# Mutating an antibody Fv against a Rap1a domain protein

The target is a Rap1a immunity protein domain-containing protein from Betaproteobacteria: MKLFRIIPLIIGAVLLSQANAFAQSDLPKNDASTAALVELCKNLNDTDAQNFCFGFGEGVYQTYLANRNAKQKPSICFSSEAGTREVILQEFLAWNQSNPQFNQERAAKTLVRFFEARYPCK

The starting binder is an antibody Fv: VH: QVQLQQSGDDLVKPGASVKLSCKASGYTFTDYGMDWIKQRPGQGLEWIGRIDPKNGDTYYNEIFKGKATLTVDISSSTAYIQLSSLSSEDSAVYFCARRGEKTINPAYWGQGTSVTVSS VL: DIQMTQSPASLSASVGETVTITCRTSGDIGVFLAWYQQKQGKSPQLLVYNTNILADGVPSRFSGSGSVTQYTLKISSLQPEDFGNYYCQHTVRSPYTFGGGTKVEIK

Folding the sequences together gives this model.
Amino acid sequence: MKLFRIIPLIIGAVLLSQANAFAQSDLPKNDASTAALVELCKNLNDTDAQNFCFGFGEGVYQTYLANRNAKQKPSICFSSEAGTREVILQEFLAWNQSNPQFNQERAAKTLVRFFEARYPCK
Amino acid sequence: QVQLQQSGDDLVKPGASVKLSCKASGYTFTDYGMDWIKQRPGQGLEWIGRIDPKNGDTYYNEIFKGKATLTVDISSSTAYIQLSSLSSEDSAVYFCARRGEKTINPAYWGQGTSVTVSS
Amino acid sequence: DIQMTQSPASLSASVGETVTITCRTSGDIGVFLAWYQQKQGKSPQLLVYNTNILADGVPSRFSGSGSVTQYTLKISSLQPEDFGNYYCQHTVRSPYTFGGGTKVEIK
Repeated sequence: MKLFRIIPLIIGAVLLSQANAFAQSDLPKNDASTAALVELCKNLNDTDAQNFCFGFGEGVYQTYLANRNAKQKPSICFSSEAGTREVILQEFLAWNQSNPQFNQERAAKTLVRFFEARYPCK
Repeated sequence: QVQLQQSGDDLVKPGASVKLSCKASGYTFTDYGMDWIKQRPGQGLEWIGRIDPKNGDTYYNEIFKGKATLTVDISSSTAYIQLSSLSSEDSAVYFCARRGEKTINPAYWGQGTSVTVSS
Repeated sequence: DIQMTQSPASLSASVGETVTITCRTSGDIGVFLAWYQQKQGKSPQLLVYNTNILADGVPSRFSGSGSVTQYTLKISSLQPEDFGNYYCQHTVRSPYTFGGGTKVEIK
């Protein structure tokens, strides 16, 4: 009957292994860096990645609008010369290739830098 | 299939005006800006301006302000350029061009319309 | 306004050679540089945009590079259909000016 005590302990170890697997679980890495966003946005054939990429960029812009001081001159001015979100994404990816110094910064900050560089106000 | 069909060539007198057309098909006309580009014989390309068909907003190269007027007719999916007070310097081929899906650069071009100004 | 200067104004090359065309700008245009090909009597055709992105249907023997104020179009393994005029254009801000052009002639 000593073998039965070992069997319950092995079952307990298996459950602890699954608990450790849940602790290391499928939770996404919370990496908000420019490099991580760029890698995600390059997945042109992945609809979920593209939807996230466009949603993130729109969220950054809307946050800029929500937090900006209405008494100050804006720093981002889109116009009808701007392309669609697909054009803007392609421009951002190309711009990032030439600006690797921002890769370890927060993606939201880098996106605002890009918007200000590409779509400045007069 | 994106197509831009331009109006036929014109022979005009100095001081006159001319209105050239660019009929678009194969896409939603109001979704894309339209550029106009000038090319004199044996010369390079000159960007004239851009019109946004959705709202009629225009952007001109300063050297063409007063010379060129860009308009659209949404109902016929047609862009126009009117050239006023024609002189020999206005003798050129005029292209319309639509931007690409992923760039604001002109990607789809009409065949061009030749304007000849002669006395 | 940003001035665009192309060099050389013309070049002659044999089929199979590699040629390089340069575009210099009077100000920083970042990545916002495009290249066009125009064959005799035809409309221009977009080859490259955003410095190094090939337009759809453009052969991989075309490549673009550069940054800031100096940009290059490279045509590897030149083909008979590649002769014609080449133009650069910037799209940083209006006016979206073109370079003066480079004529590529096949020997």

Numbering is sequential along each chain, with no antibody scheme applied. Antibody residues are marked VH or VL, and unmarked ones belong to the target. Structures and binding changes alike come from a model's prediction of each variant's interface, not from measurement.

The site combines a target loop, S79 to T84, with helical surface spanning E86 to S98 and F114 to R118. At the start, VH D57 and VH Y59 hydrogen-bond to S80, and VL Y96 to E81. On the helices, VL V31 rests against A94 and W95, VL N50 against A94, and VL F32 against E91 and R118. The backbones of VL T91 and VL V92 hydrogen-bond to R118.

## Step 1: VH I104F

VH I104F scores far below the starting design. This CDR-H3 isoleucine lightly brushes E81, A82, G83, V87, E91 and R118, where the loop meets the helices. With phenylalanine, the antibody cannot be placed reliably, perhaps because a rigid ring is too big for that recess.

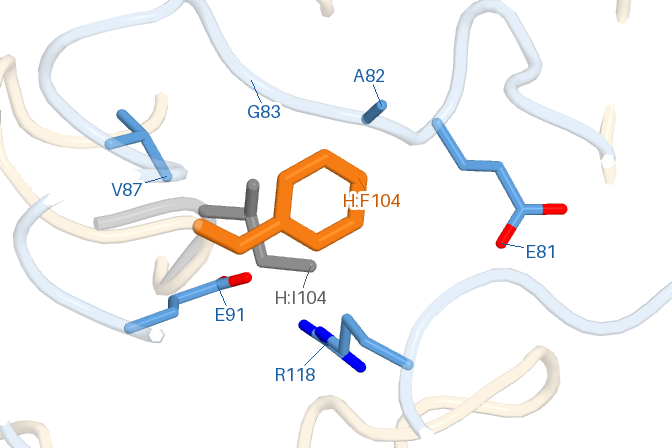
VH I104F overlaid on the earlier pose near E81, A82, G83, V87, E91 and R118, with the old side chain gray, the new one orange and target residues blue. Dashes in these pictures mark polar contacts in a single prediction; the discussion ignores those that don't recur across predictions.

## Step 2: VH R50E and VL F32D

Computed binding goes down sharply with VH R50E and VL F32D. Originally, VH R50 in CDR-H2 grazes E81, and VL F32 in CDR-L1 lies against E91 and R118. The variant has no dependable binding mode. Both mutations put an acid near a target glutamate, so repulsion is plausible, though their effects cannot be separated.

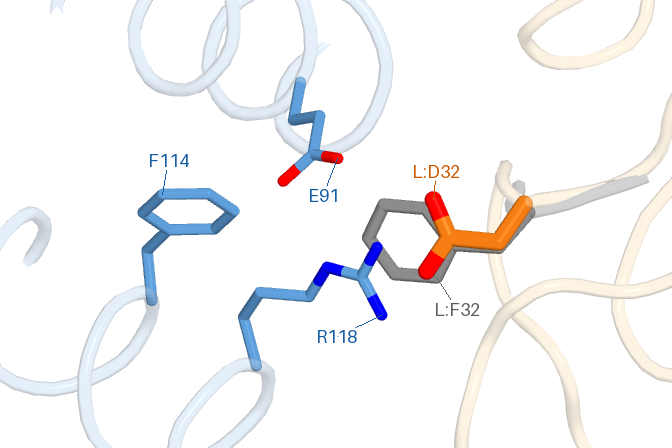
VL F32D overlaid on the earlier pose, with E91, F114 and R118.

## Step 3: VH I104A

VH I104A underperforms the starting design in silico. Alanine probably cannot reach across the recess that isoleucine lines, and the complex becomes uncertain. Taken with the phenylalanine result, this suggests a space suited to a medium-sized aliphatic side chain.

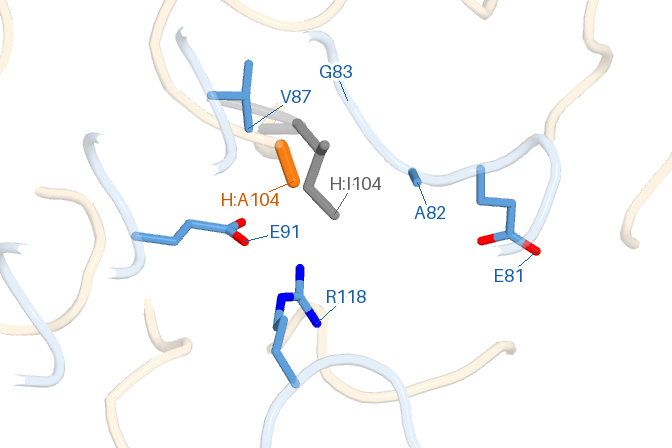
VH I104A among E81, A82, G83, V87, E91 and R118.

## Step 4: VL I53T

VL I53T ranks higher than the starting design and becomes the current lead. Neither side chain at this CDR-L2 position keeps a consistent contact with the target, so the contacts do not explain the gain.

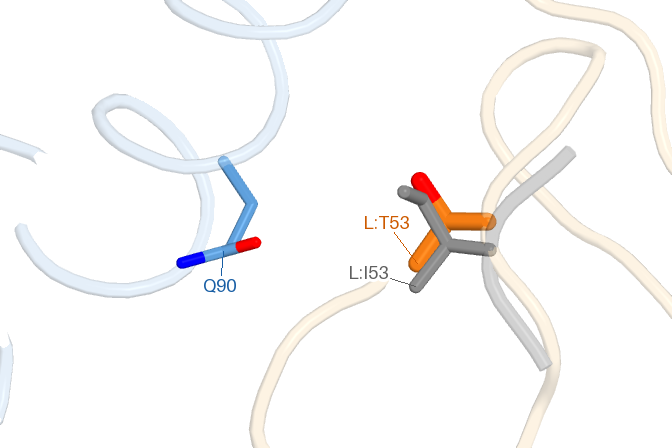
VL I53T, shown with Q90.

## Step 5: VH T103Y

VH T103Y is computed to be strongly unfavorable relative to the current lead. The CDR-H3 threonine just reaches V87, while the tyrosine variant yields no trustworthy complex. A large aromatic may crowd the helix or disturb the antibody loop.

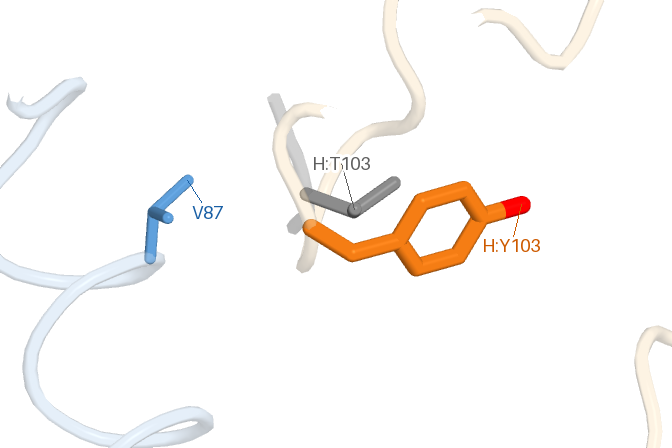
VH T103Y beside V87.

## Step 6: VH E101D and VH K102L

With VH E101D and VH K102L, computed binding goes up, and both join VL I53T in the current lead. In CDR-H3, VH D101 keeps the glutamate's glancing contact with T84 and V87. VH L102 nestles against both E86 and Q90, where lysine met only Q90. Leucine may fit better along the carbon stems of these polar side chains, but neither mutation is tested alone.

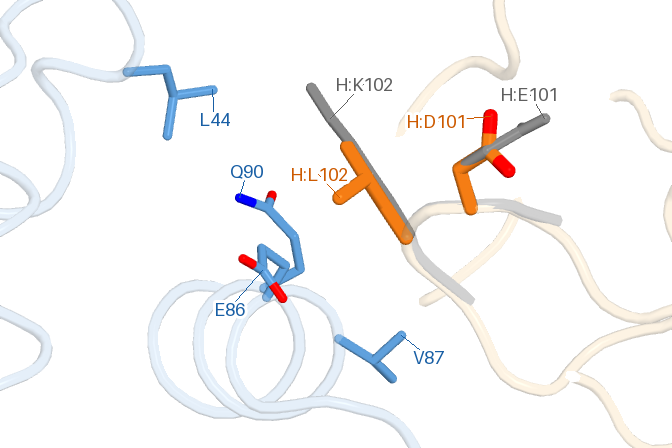
VH K102L and VH E101D with L44, E86, V87 and Q90.

## Step 7: VH R99N

VH R99N ranks far lower than the current lead. The arginine only skims T84 and V87, yet with asparagine the antibody's placement is uncertain. Such light contacts hardly explain the drop, so the arginine may help shape CDR-H3 or balance nearby negative charge.

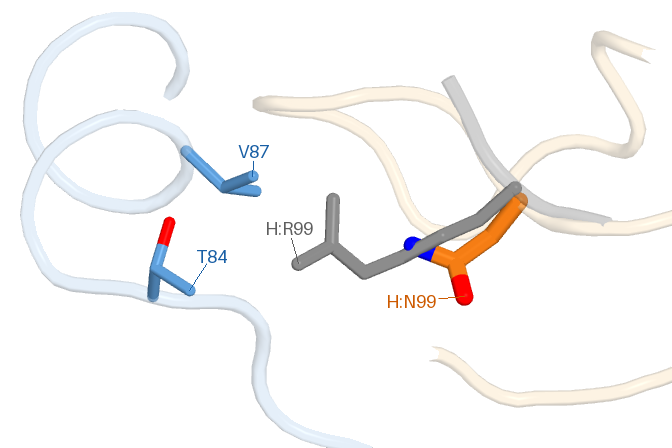
VH R99N overlaid on the earlier pose, with T84 and V87.

## Step 8: VL G30Q

VL G30Q scores far above the current lead and is carried forward. The CDR-L1 glycine has no lasting target contact, whereas glutamine reaches the edges of W95, A117 and R118.

The interface also shifts elsewhere. VH D52 and VH N55 gain hydrogen bonds to S80, VH Y59 trades its hydrogen bond to S80 for packing, and VL V31 stops resting on W95. The benefit may come partly from this reseating, since the glutamine's own contacts are light.

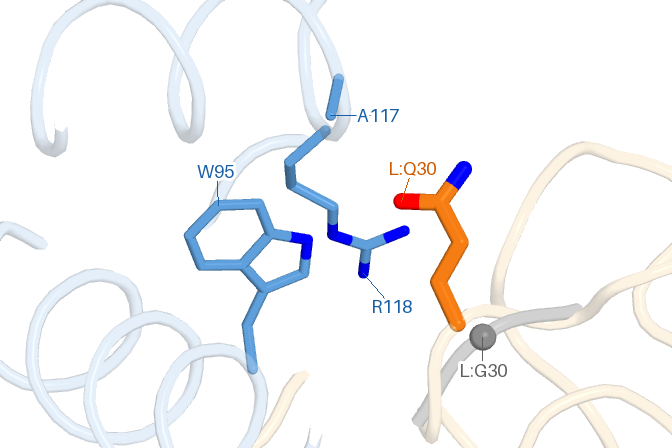
VL G30Q beside W95, A117 and R118.

## Step 9: VL Q30D

Computed binding goes down steeply with VL Q30D. Aspartate still brushes W95 but no longer reaches A117 or R118, and VH L102 loses its packing against E86. An acid might seem a natural partner for R118, but glutamine's length or neutral amide appears to matter more.

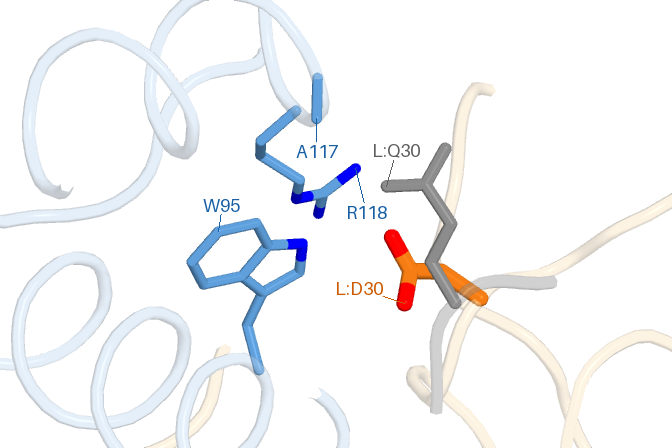
VL Q30D with W95, A117 and R118.

## Step 10: VL F32Y

In silico, VL F32Y underperforms the current lead by a wide margin. Phenylalanine sits against E91 and R118, and adding just a hydroxyl leaves no reliable predicted complex. The spot may lack room for the extra oxygen, or a well-placed partner for it.

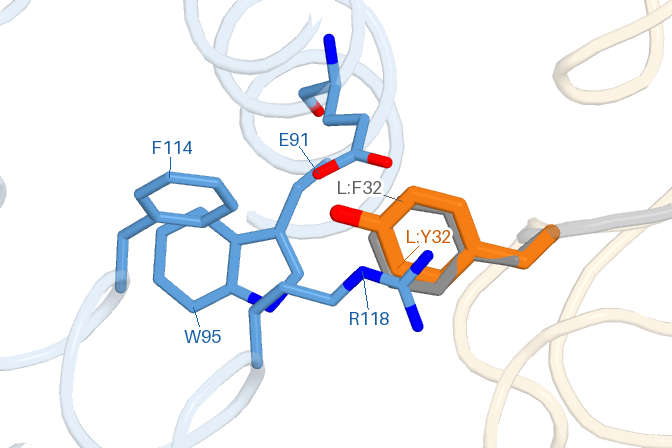
VL F32Y overlaid on the earlier pose, with E91, W95, F114 and R118.

## Step 11: VL F32D and VL S94N

Together, VL F32D and VL S94N are computed to be highly unfavorable. They replace the ring against E91 and R118 and a CDR-L3 serine that grazes E81, and the binding mode becomes unclear. VL F32D is the common suspect with step 2, although neither step isolates it.

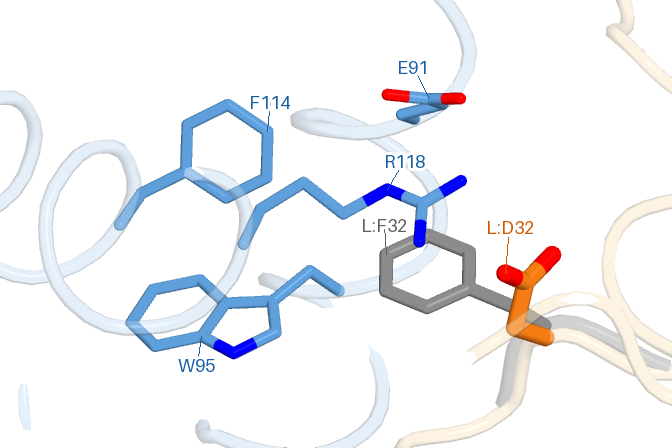
VL F32D superimposed on the earlier pose near E91, W95, F114 and R118.

## Step 12: VH Y59F

VH Y59F scores about level with the current lead, which keeps its tyrosine. That CDR-H2 tyrosine leans on S80 and E81, and phenylalanine on E81 alone. The hydrogen bonds from VH D52 and VH N55 to S80 also disappear. Both they and the hydroxyl seem dispensable here, so those bonds alone are unlikely to explain step 8.

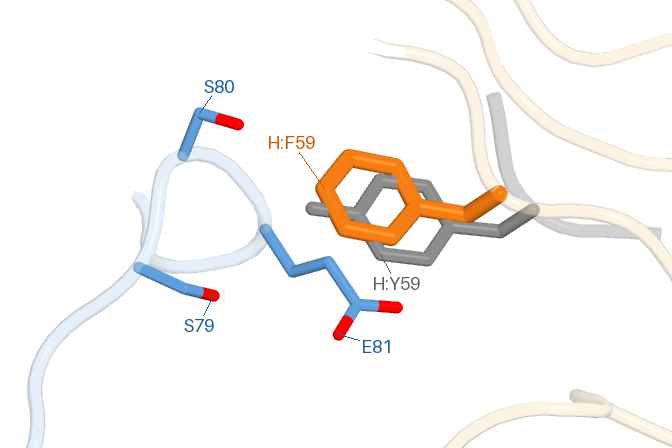
VH Y59F beside S79, S80 and E81.

## Step 13: VL F32R

VL F32R ranks much lower than the current lead. Arginine could in principle pair with E91, but it would also approach the positive R118, and no convincing complex emerges. Every replacement tried here is consistent with a need for a snug, nonpolar ring.

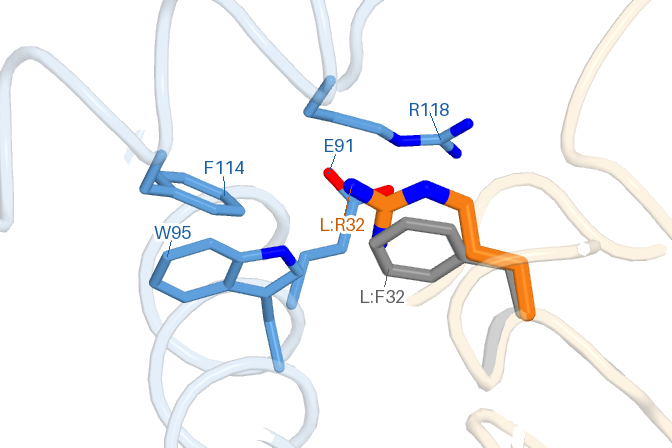
VL F32R overlaid on the earlier pose, with E91, W95, F114 and R118.

## Step 14: VL Q30T and VL V92R

The pair VL Q30T and VL V92R scores below the current lead. VL T30 presses more closely on W95 but gives up A117 and R118. In CDR-L3, VL R92 retains valine's backbone hydrogen bond to R118 and adds a bond to the backbone of A117.

Elsewhere, VH Y59 regains its hydrogen bond to S80 and VL V31 returns to W95, while VH D52 and VH N55 lose their hold on S80. This largely reverses the shift in step 8, which may outweigh the new contacts. Either mutation could be responsible.

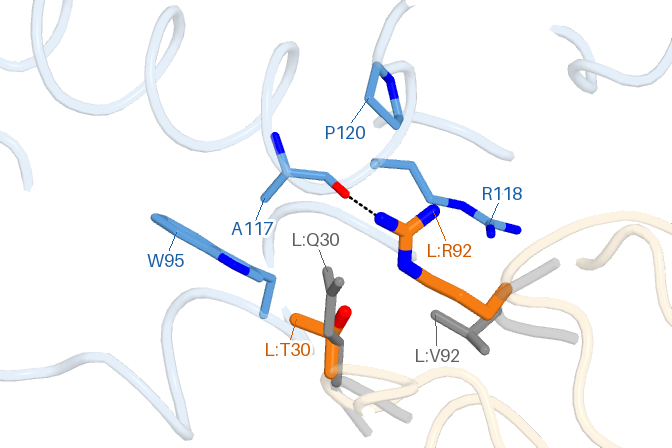
VL V92R and VL Q30T with W95, A117, R118 and P120.

## The final design

The best design carries VH E101D, VH K102L, VL G30Q and VL I53T: VH: QVQLQQSGDDLVKPGASVKLSCKASGYTFTDYGMDWIKQRPGQGLEWIGRIDPKNGDTYYNEIFKGKATLTVDISSSTAYIQLSSLSSEDSAVYFCARRGDLTINPAYWGQGTSVTVSS VL: DIQMTQSPASLSASVGETVTITCRTSGDIQVFLAWYQQKQGKSPQLLVYNTNTLADGVPSRFSGSGSVTQYTLKISSLQPEDFGNYYCQHTVRSPYTFGGGTKVEIK

It ranks far higher than the start. Its interface is predicted with confidence and also includes a hydrogen bond from VL N52 to Q97.

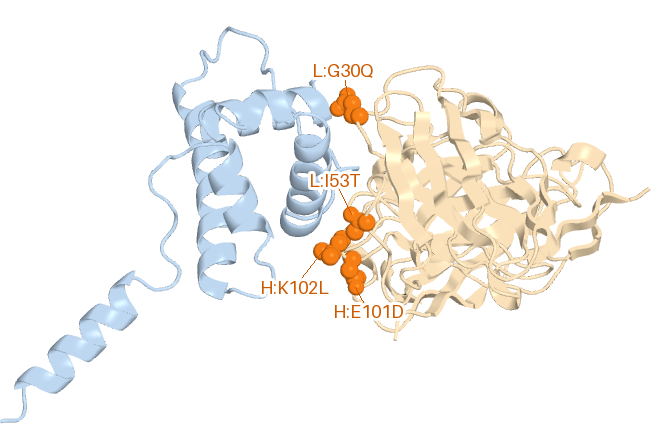
The final complex, with the target pale blue, the binder pale orange and side chains that differ from the start as orange spheres.

## What this target wants from a binder

At the target loop, the predictions favor polar partners, such as VH D57 for S80 and VL Y96 for E81, with either tyrosine or phenylalanine at VH 59. On the helices, they favor phenylalanine at VL 32 against E91 and R118, backbone hydrogen bonds from VL 91 and VL 92 to R118, and glutamine at VL 30 reaching toward W95, A117 and R118. VL V31 and VL N50 cover A94.

In CDR-H3, the preferred pattern is arginine at VH 99, aspartate and leucine together at VH 101 and VH 102, a small threonine at VH 103 and a medium-sized isoleucine at VH 104. Threonine is favored at VL 53 despite having no steady contact.

The predictions argue against aromatics at VH 103 or VH 104, shortening VH R99, VH I104 or VL Q30, and putting a charge or hydroxyl at VL 32. On this surface, fit appears to count for more than an extra hydrogen bond or a promising charge pair.